Nanobody variants against holo-[acyl-carrier-protein] synthase

A proline in a surface loop, flanked by two aromatic residues, marks this site on holo-[acyl-carrier-protein] synthase from Bacillales. The binder is a nanobody. All structures and binding outcomes described here come from computation, and none was measured.

Target sequence: MIVGIGIDLVEMQRIKEMIEKQPKFLDRILTENEMTVFHSLSKKRQVEFLAGRFAAKEACSKAFGTGIGKEISFQDIEILNDEKGKPILKVDFPYIAHISITHTEHYAAAQVVFEEIR

Starting nanobody: QVQLVESGGGMVQPGGSLRLSCAASGFTFAIAGLSWVRRAPGKGPEWVSTIGPLENPTSYADSVKGRFTISRDNAKNTLYLQMNSLKPEDTALYYCARLIQRGNRLEYDHWGQGTQVTVSS

Co-folded model of the target and the binder:
């Protein structure tokens, strides 16, 4: 049974400016493991990665039914790719999570669906 | 880091009531799934009740439905089990446990030490 759905859209230009002007904000958004991946990427792919993760974490909080900063933080949510390059959402909670992330030149978008197993 | 500490157990006569507490720390409580599981003497673990994150969907084993109520206070990081109309067969060591997703399934990744409930005349 589906118990939550969330979607978020973020402007790539906003993310580019964040990387350049607010590097400490990256530490708030990305987990340690995600930051390791981020630093291994080219500048262009860093923007795509951060935009995708930001949109995904916002979508995750919306699927939960609360905004970031009340009951859930960016650090509670981790998204890393599996061996096939598919993003896998990890939160220490009792739901099956489905996630899709996409981007264009100008936007990143993410959708999160939560299912109850029992 | 993750800690779950149960309290509130004791001895009670049949028909009596107890309220168990589980104090949690070291994780974001509000997003966690939490269960009560009990182990009677000479028996394996028996699931009692589960409460989900935030909006707190609840579920119960058939043996306790209508008598037990699971609840949580996210401001206090505390899980509760209100046990009414207690029976001798409810005698067990009661654990709270954190329920998480691992891949395609749910698992308990942390357990408390348990609190003893004894129901006898």
């Amino acid at each position: 049974m589906i118990v939550g759905i969330g979607i978020d859209l973020v402007e790539m230009q906003r993310i580019k400016e964040m990387i350049e002007k607010q590097p400490k904000f990256l530490d708030r958004i990305l987990t340690e493991n995600e930051m390791t991946v981020f630093h291994s990427l080219s500048k262009k792919r860093q923007v795509e990665f951060l935009a995708g993760r930001f949109a995904a974490k916002e979508a995750c909080s919306k699927a939960f039914g609360t905004g970031i900063g009340k009951e859930i933080s960016f650090q509670d949510i981790e998204i890393l790719n599996d061996e096939k390059g598919k993003p896998i959402l990890k939160v220490d909670f009792p739901y099956i999570a489905h996630i899709s992330i996409t981007h264009t030149e100008h936007y990143a978008a993410a959708q999160v669906v939560f299912e109850e197993i029992r | 880091q993750v800690q779950l500490v149960e309290s509130g157990g004791g001895m009670v006569q049949p028909g009596g009531s107890l309220r168990l507490s589980c104090a949690a720390s070291g994780f974001t409580f509000a997003i966690a799934g939490l269960s009560w599981v009990r182990r009677a003497p000479g028996k394996g673990p028996e699931w009692v009740s589960t409460i989900g994150p935030l909006e707190n969907p609840t579920s119960y084993a058939d043996s306790v439905k209508g008598r037990f109520t699971i609840s949580r206070d996210n401001a206090k990081n505390t899980l509760y089990l209100q046990m009414n109309s207690l029976k001798p067969e409810d005698t067990a060591l009661y654990y709270c446990a954190r329920l998480i997703q691992r891949g395609n399934r749910l698992e308990y990744d942390h357990w408390g030490q348990g609190t003893q409930v004894t129901v006898s005349s």

Numbering is sequential along each chain and follows no antibody scheme. The proline is target Pro94, between Phe93 and Tyr95, and the starting nanobody meets this loop with CDR2 and CDR3. CDR1 lies against target Phe64 and Asp76, both in helices, and the loop residues Glu71 and Ile72. Each trial mutates the working design, meaning the best nanobody so far, and is compared with it.

1. P53Q is predicted to impair binding. In CDR2, Pro53 rests against target Phe64, Pro94 and Tyr95, whereas the glutamine variant cannot be placed with confidence. A compact, nonpolar ring probably suits these neighbours better than a flexible amide, and may also hold the loop in shape. Pro53 stays.

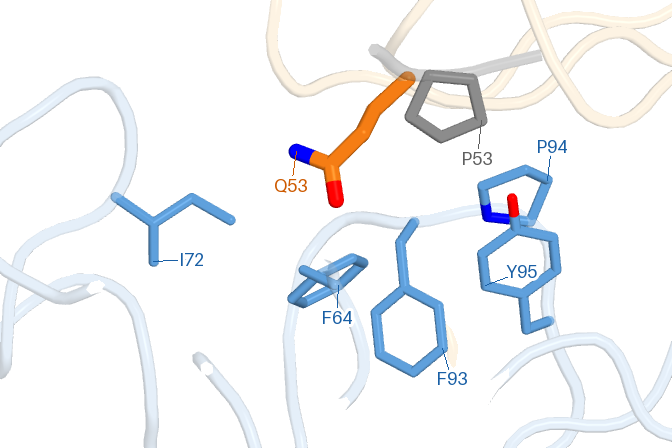
P53Q, with the old side chain gray, the new one orange, and target residues including Phe64, Pro94 and Tyr95 blue. Throughout, dashed lines are the polar contacts of just the one model drawn; the text goes by what most predictions agree on, which may be fewer bonds.

2. I100R+Q101R makes a poorer predicted binder and is dropped. In CDR3, Ile100 leans on target Asp92, while Gln101 forms a backbone-to-backbone hydrogen bond with target Phe93 and touches Tyr95 and Ile96. No reliable complex emerges with two arginines, and this trial alone cannot say which is responsible.

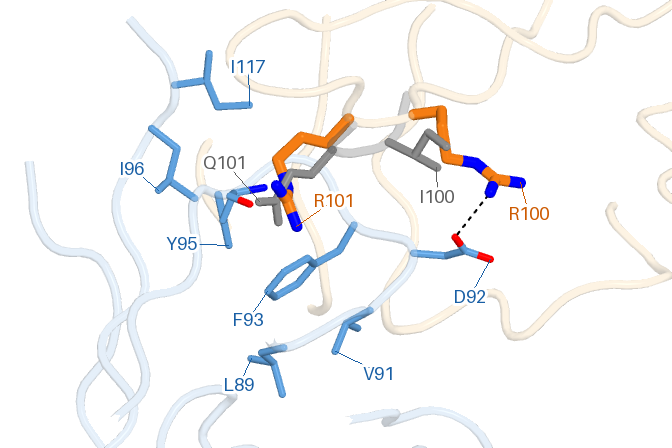
I100R+Q101R near target Asp92, Phe93, Tyr95 and Ile96.

3. With L54W, the nanobody is less likely to bind, by the model. Leu54 in CDR2 contacts target Phe64 and Glu71, but with tryptophan the binding geometry is uncertain. Both side chains are hydrophobic, so the bulk of the rigid indole is a plausible cause. The working design is unchanged.

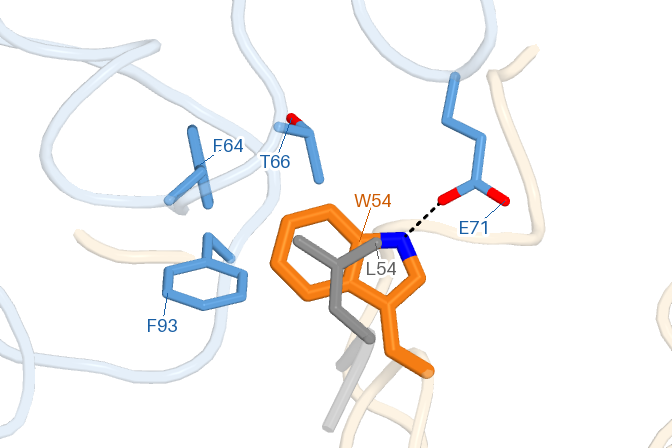
L54W beside target Phe64, Thr66, Glu71 and Phe93.

4. L54I is predicted to improve binding. Where leucine meets target Phe64 and Glu71, isoleucine meets Phe64, Tyr95 and Phe114, trading a charged neighbour for aromatic ones. Isoleucine is the same size as leucine but branches closer to the backbone, which suggests that its shape fits this hydrophobic cluster better. L54I enters the working design.

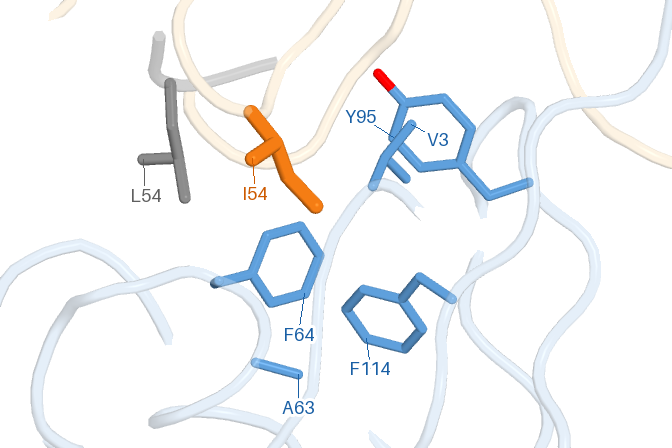
L54I among target Val3, Phe64, Tyr95 and Phe114, with the old binder laid onto the new pose.

5. Q101R+N104D is expected to help. Gln101 in CDR3 now lies against target Pro94, Tyr95, Ile96 and Ile117. Arginine keeps the Pro94 and Ile96 packing and the backbone bond to Phe93, and adds a hydrogen bond to the Pro94 backbone. Binder Asn104 only grazes target Ile96 and Ile117, and aspartate makes no lasting contact. Elsewhere, binder Thr28 gains target Ile72, while binder Leu106 loses Ile117. The added bond may contribute, but neither mutation can be credited alone. Both are carried forward.

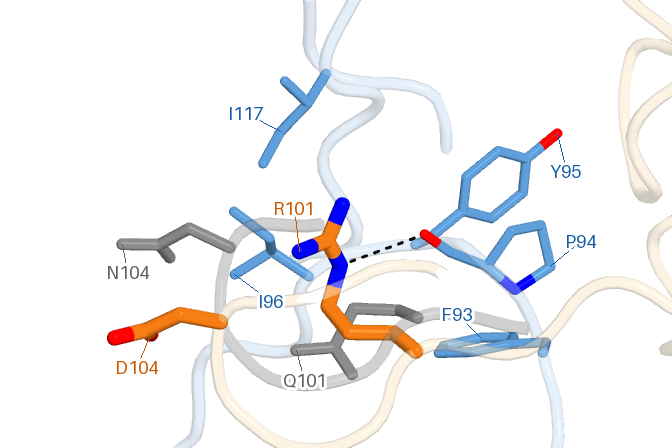
Q101R+N104D alongside target residues Phe93 through Ile96 and Ile117.

6. I100R+R101Q is predicted to diminish binding sharply. It replaces the isoleucine resting on target Asp92 and the arginine bonded to the backbones of target Phe93 and Pro94, and the model finds no dependable arrangement. The net charge of CDR3 is unchanged, so the placement of side chains seems to matter here. Neither mutation is kept.

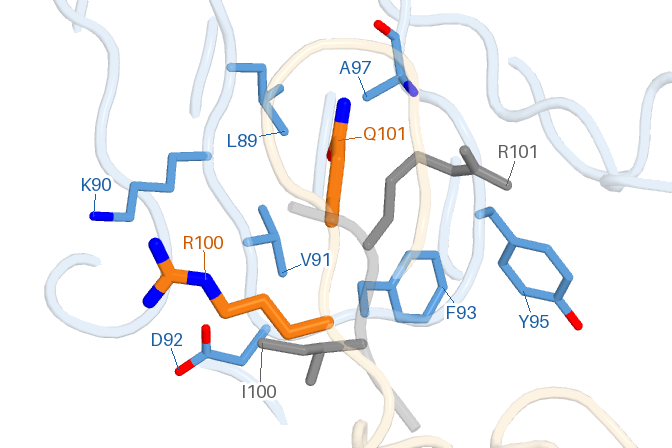
I100R+R101Q near target Val91, Asp92, Phe93 and Tyr95.

7. P57G+R101L gives a much poorer predicted binder and is set aside. Pro57 in CDR2 touches target Glu116, and binder Arg101 bonds to the target's proline loop. The variant has no trustworthy pose. Glycine may loosen CDR2, and leucine's side chain cannot form hydrogen bonds, but these effects are not separated.

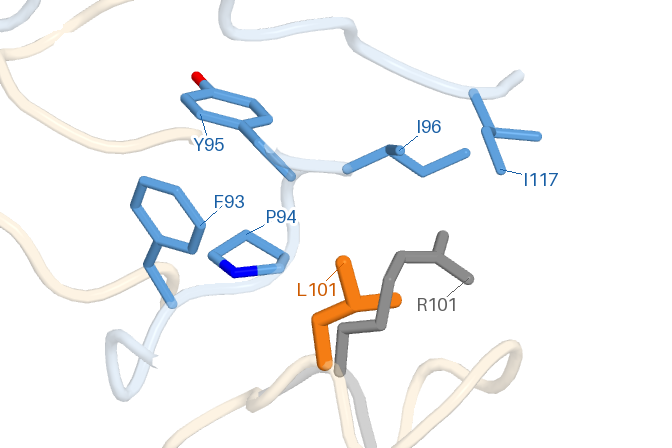
R101L near target Phe93, Pro94 and Ile96, with the variant laid onto the earlier design's pose.

8. G33Y is expected to hurt badly. Gly33 in CDR1 only brushes target Pro94, and with tyrosine the nanobody is no longer docked convincingly. There may be no room for a large side chain, or the loop may need backbone angles that glycine adopts easily. Gly33 remains.

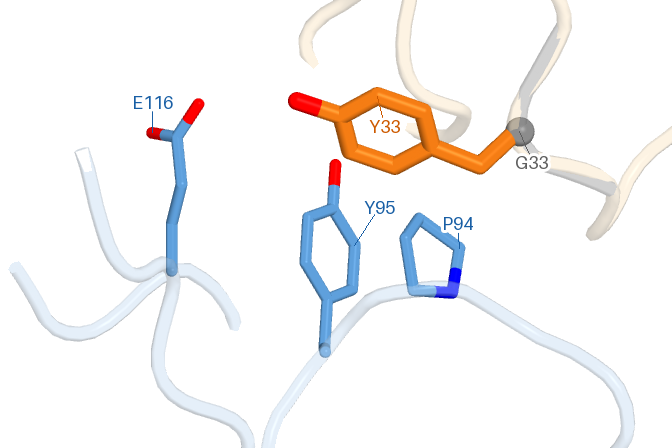
G33Y near target Pro94, Tyr95 and Glu116, with the variant superimposed on the earlier design's pose.

9. P57E leaves the nanobody far less likely to bind, by the model. Proline packs against target Glu116. Glutamate instead touches and hydrogen-bonds to target Tyr95, but brings its negative charge close to Glu116. Among other shifts, binder Pro53 loses its backbone bond to Tyr95, and CDR1 loses some packing against target Ile72 and Asp76. Repulsion and the loss of proline's rigidity plausibly outweigh the gains, and Pro57 stays.

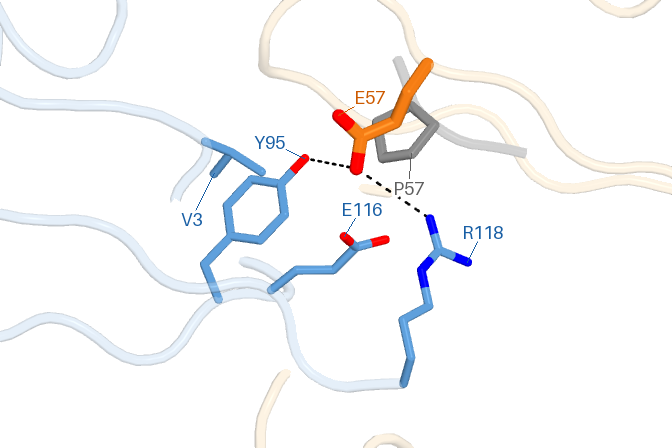
P57E with target Val3, Tyr95, Glu116 and Arg118.

10. G52L leaves predicted binding about the same. Gly52 in CDR2 scarcely reaches target Tyr95, while leucine rests on both Pro94 and Tyr95. Binder Arg101 moves a hydrogen bond from the Pro94 backbone to that of Tyr95, binder Leu106 regains target Ile117, and binder Thr28 loses Ile72. A side chain apparently fits here, but the extra packing brings no clear benefit, and the mutation is not adopted.

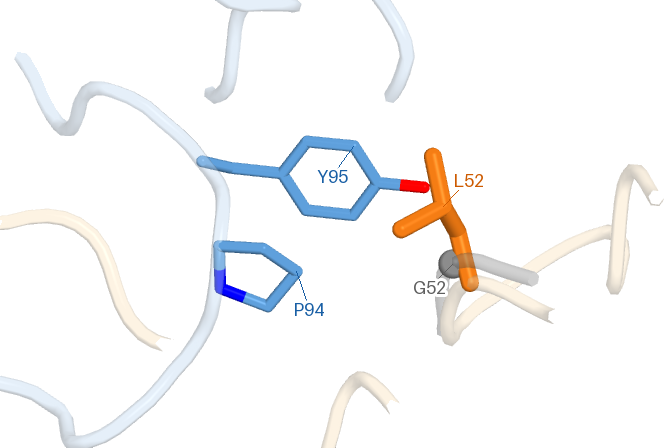
G52L beside target Pro94 and Tyr95.

11. G52A+L106H is predicted to impair binding severely and is discarded. Gly52 lies just within reach of target Tyr95, and Leu106 in CDR3 sits against target Pro94. The variant's contacts cannot be assigned reliably. Because position 52 tolerates leucine, suspicion falls on putting a polar histidine against the proline ring, though neither mutation is tested alone.

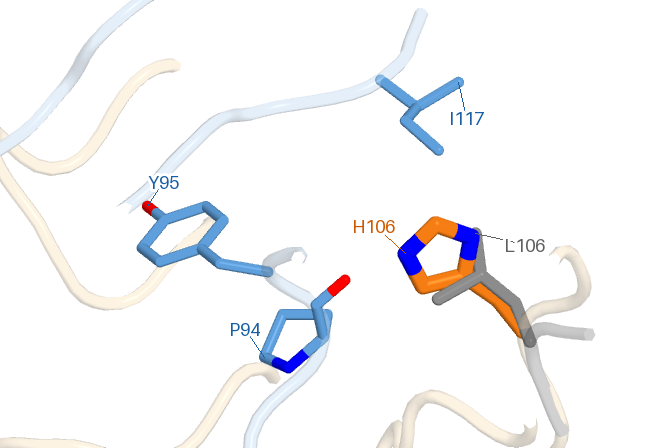
L106H near target Pro94, Tyr95 and Ile117, with the variant laid onto the earlier design's pose.

12. L106Y yields a far poorer predicted binder. Tyrosine contacts target Pro94 as leucine does, but binder Arg101 loses its hydrogen bond to the Pro94 backbone. The larger, flat ring may disturb how CDR3 sits, although the contacts hardly explain so large a drop. Leu106 is retained.

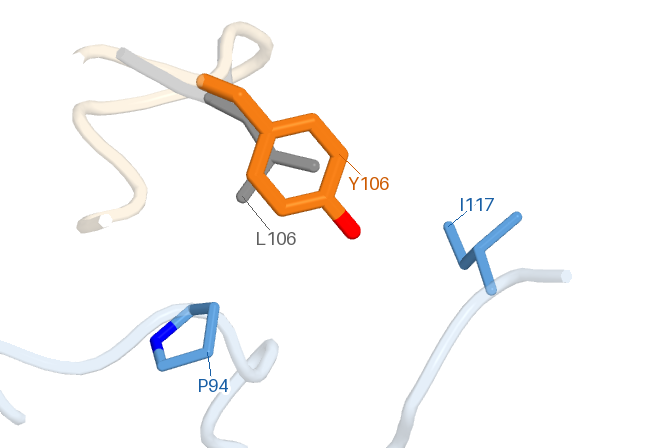
L106Y with target Pro94 and Ile117.

13. I100R is predicted to diminish binding greatly. Ile100 packs against target Asp92, and one might expect arginine to form a salt bridge there, yet it makes only glancing contact. Among other shifts, neighbouring Arg101 loses its backbone pairing with target Phe93. The branched isoleucine may hold CDR3 in position for that bond, which would also fit trials 2 and 6. Ile100 stays.

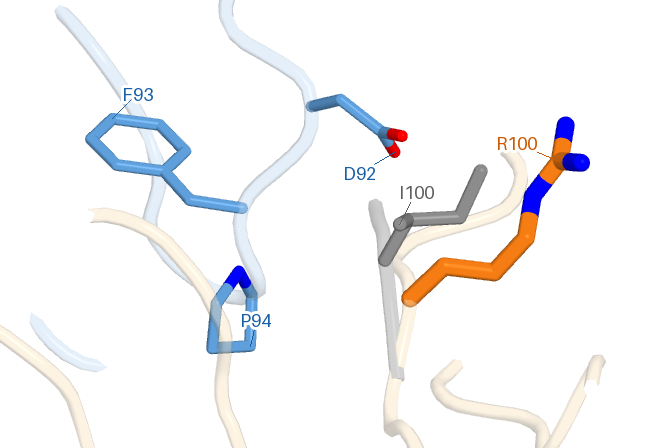
I100R beside target Asp92, Phe93 and Pro94.

14. T28E+R101F is expected to hurt a great deal. Thr28 in CDR1 touches target Ile72 and hydrogen-bonds to Asp76, while binder Arg101 bonds to the target backbone at Phe93 and Pro94. No credible complex is found for the variant. Glutamate could repel Asp76, and phenylalanine lacks arginine's hydrogen-bond donors, so either may be at fault. Both are dropped.

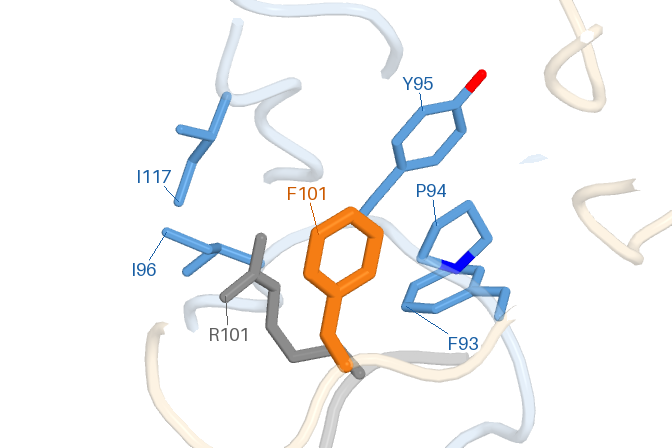
R101F near target Phe93, Pro94 and Ile96, with the variant overlaid on the earlier design's pose.

15. With L99N+L106F, the design is much less likely to bind, by the model. Both CDR3 leucines lie against target Pro94, and replacing them leaves the pose unresolved. Asparagine brings polarity to a nonpolar contact, and phenylalanine brings a ring resembling the tyrosine of trial 12. Their separate effects are unknown, and both leucines remain.

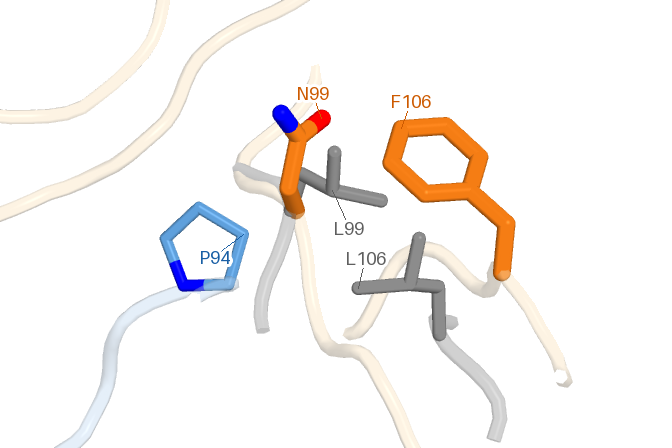
L99N+L106F around target Pro94, with the variant laid onto the earlier design's pose.

16. R98L is predicted to impair binding strongly and is not kept. Arg98, at the base of CDR3, has only marginal contact with target Asp92, yet the leucine variant cannot be positioned reliably. Direct contact explains little. The arginine may support the loop's conformation or offer a favorable charge near the aspartate.

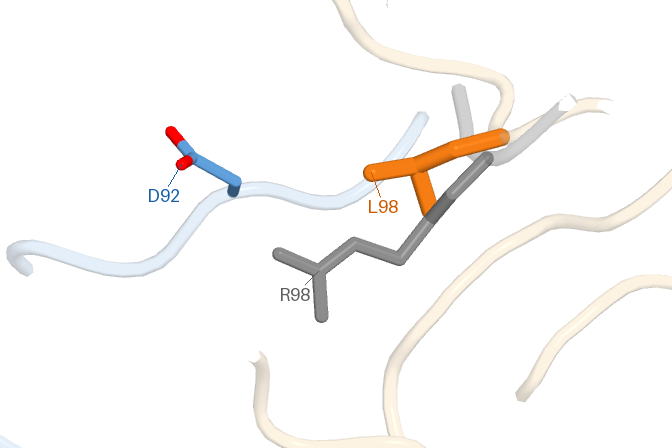
R98L near target Asp92.

17. G52N is predicted to boost binding. In place of glycine's faint contact with target Tyr95, asparagine rests against Pro94. Binder Arg101 switches its hydrogen bond from the Pro94 backbone to that of Tyr95, and binder Leu106 regains target Ile117. Those shifts also accompany the neutral G52L, so they do not explain the gain by themselves. Asparagine may better suit the shape of CDR2. G52N joins the working design.

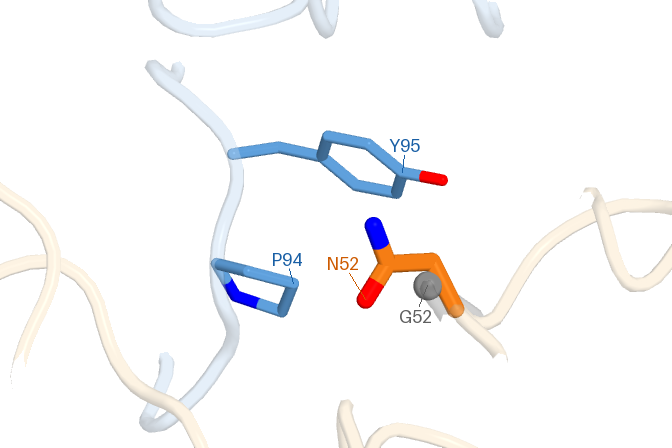
G52N beside target Pro94 and Tyr95.

18. G33M makes a much poorer predicted binder. Glycine only skims target Pro94, and the methionine variant gives no dependable pose. A flexible side chain thus fares like the aromatic one in trial 8, supporting the inference that this CDR1 position needs glycine's small size or backbone freedom. Gly33 stays.

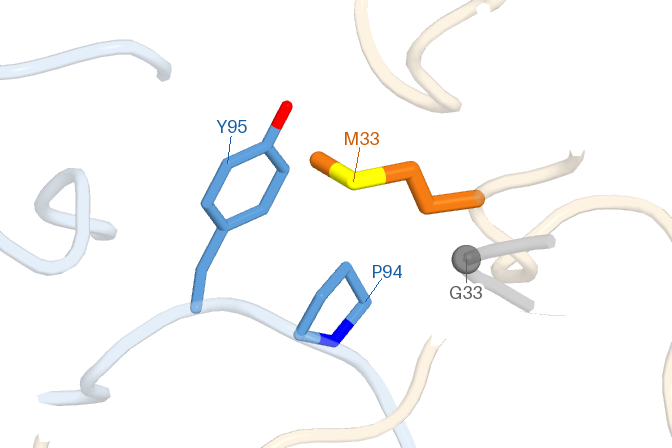
G33M near target Pro94 and Tyr95.

19. P53E is expected to hurt severely and is rejected. Pro53 now lies against target Pro94 and Tyr95, and its backbone hydrogen-bonds to Tyr95. With glutamate, the model cannot settle on a complex. As in trial 1, a flexible polar side chain probably substitutes poorly for the ring, and burying a charge could add to the cost.

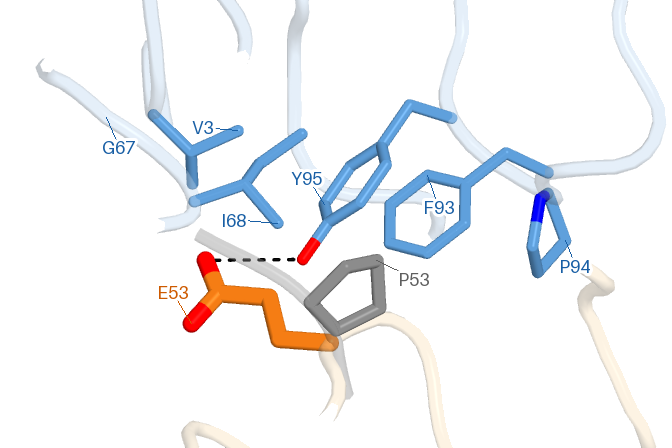
P53E among target residues including Phe93, Pro94 and Tyr95.

The best design of the series is that of trial 17, which carries G52N+L54I+Q101R+N104D. It is a far better predicted binder than the start, and its interface is modelled with moderate confidence.

Final nanobody: QVQLVESGGGMVQPGGSLRLSCAASGFTFAIAGLSWVRRAPGKGPEWVSTINPIENPTSYADSVKGRFTISRDNAKNTLYLQMNSLKPEDTALYYCARLIRRGDRLEYDHWGQGTQVTVSS

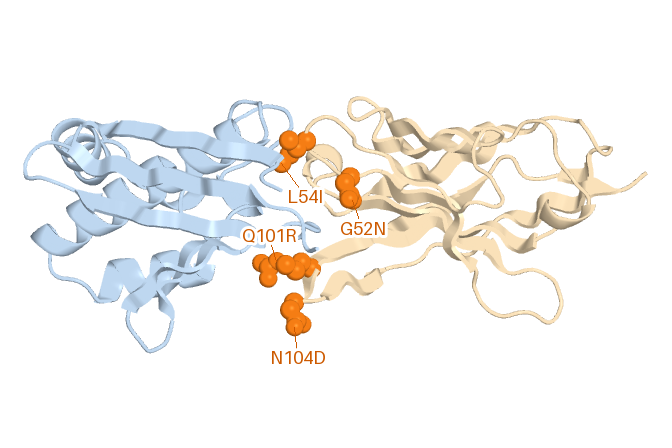
The whole final complex, with the target pale blue, the binder pale orange, and side chains that differ from the start as orange spheres.

Against this target, the predictions favor a binder that surrounds Pro94 with nonaromatic side chains: proline at 53, leucines at 99 and 106, and asparagine at 52. They favor isoleucine at binder position 54, against the hydrophobic cluster of target Val3, Phe64, Tyr95 and Phe114, and again at 100, against target Asp92. Binder Arg101 pairs its backbone with target Phe93 and bonds to the Tyr95 backbone, although its predicted advantage is seen only together with Asp104. CDR1 completes the interface, with Thr28 bonded to target Asp76, Ala30 against Glu71, and Ile31 against Phe64, Ile72 and Asp76, though none of these three is varied alone.

The predictions disfavor large side chains at binder position 33, tryptophan at 54, tyrosine at 106, flexible polar replacements for Pro53, and a negative charge at 57 near target Glu116. They also favor keeping arginine at 98 and avoiding it at 100, despite the nearby target aspartate. Overall, the modelled site seems to reward fitting shapes and well-placed backbones more than added bulk or charge.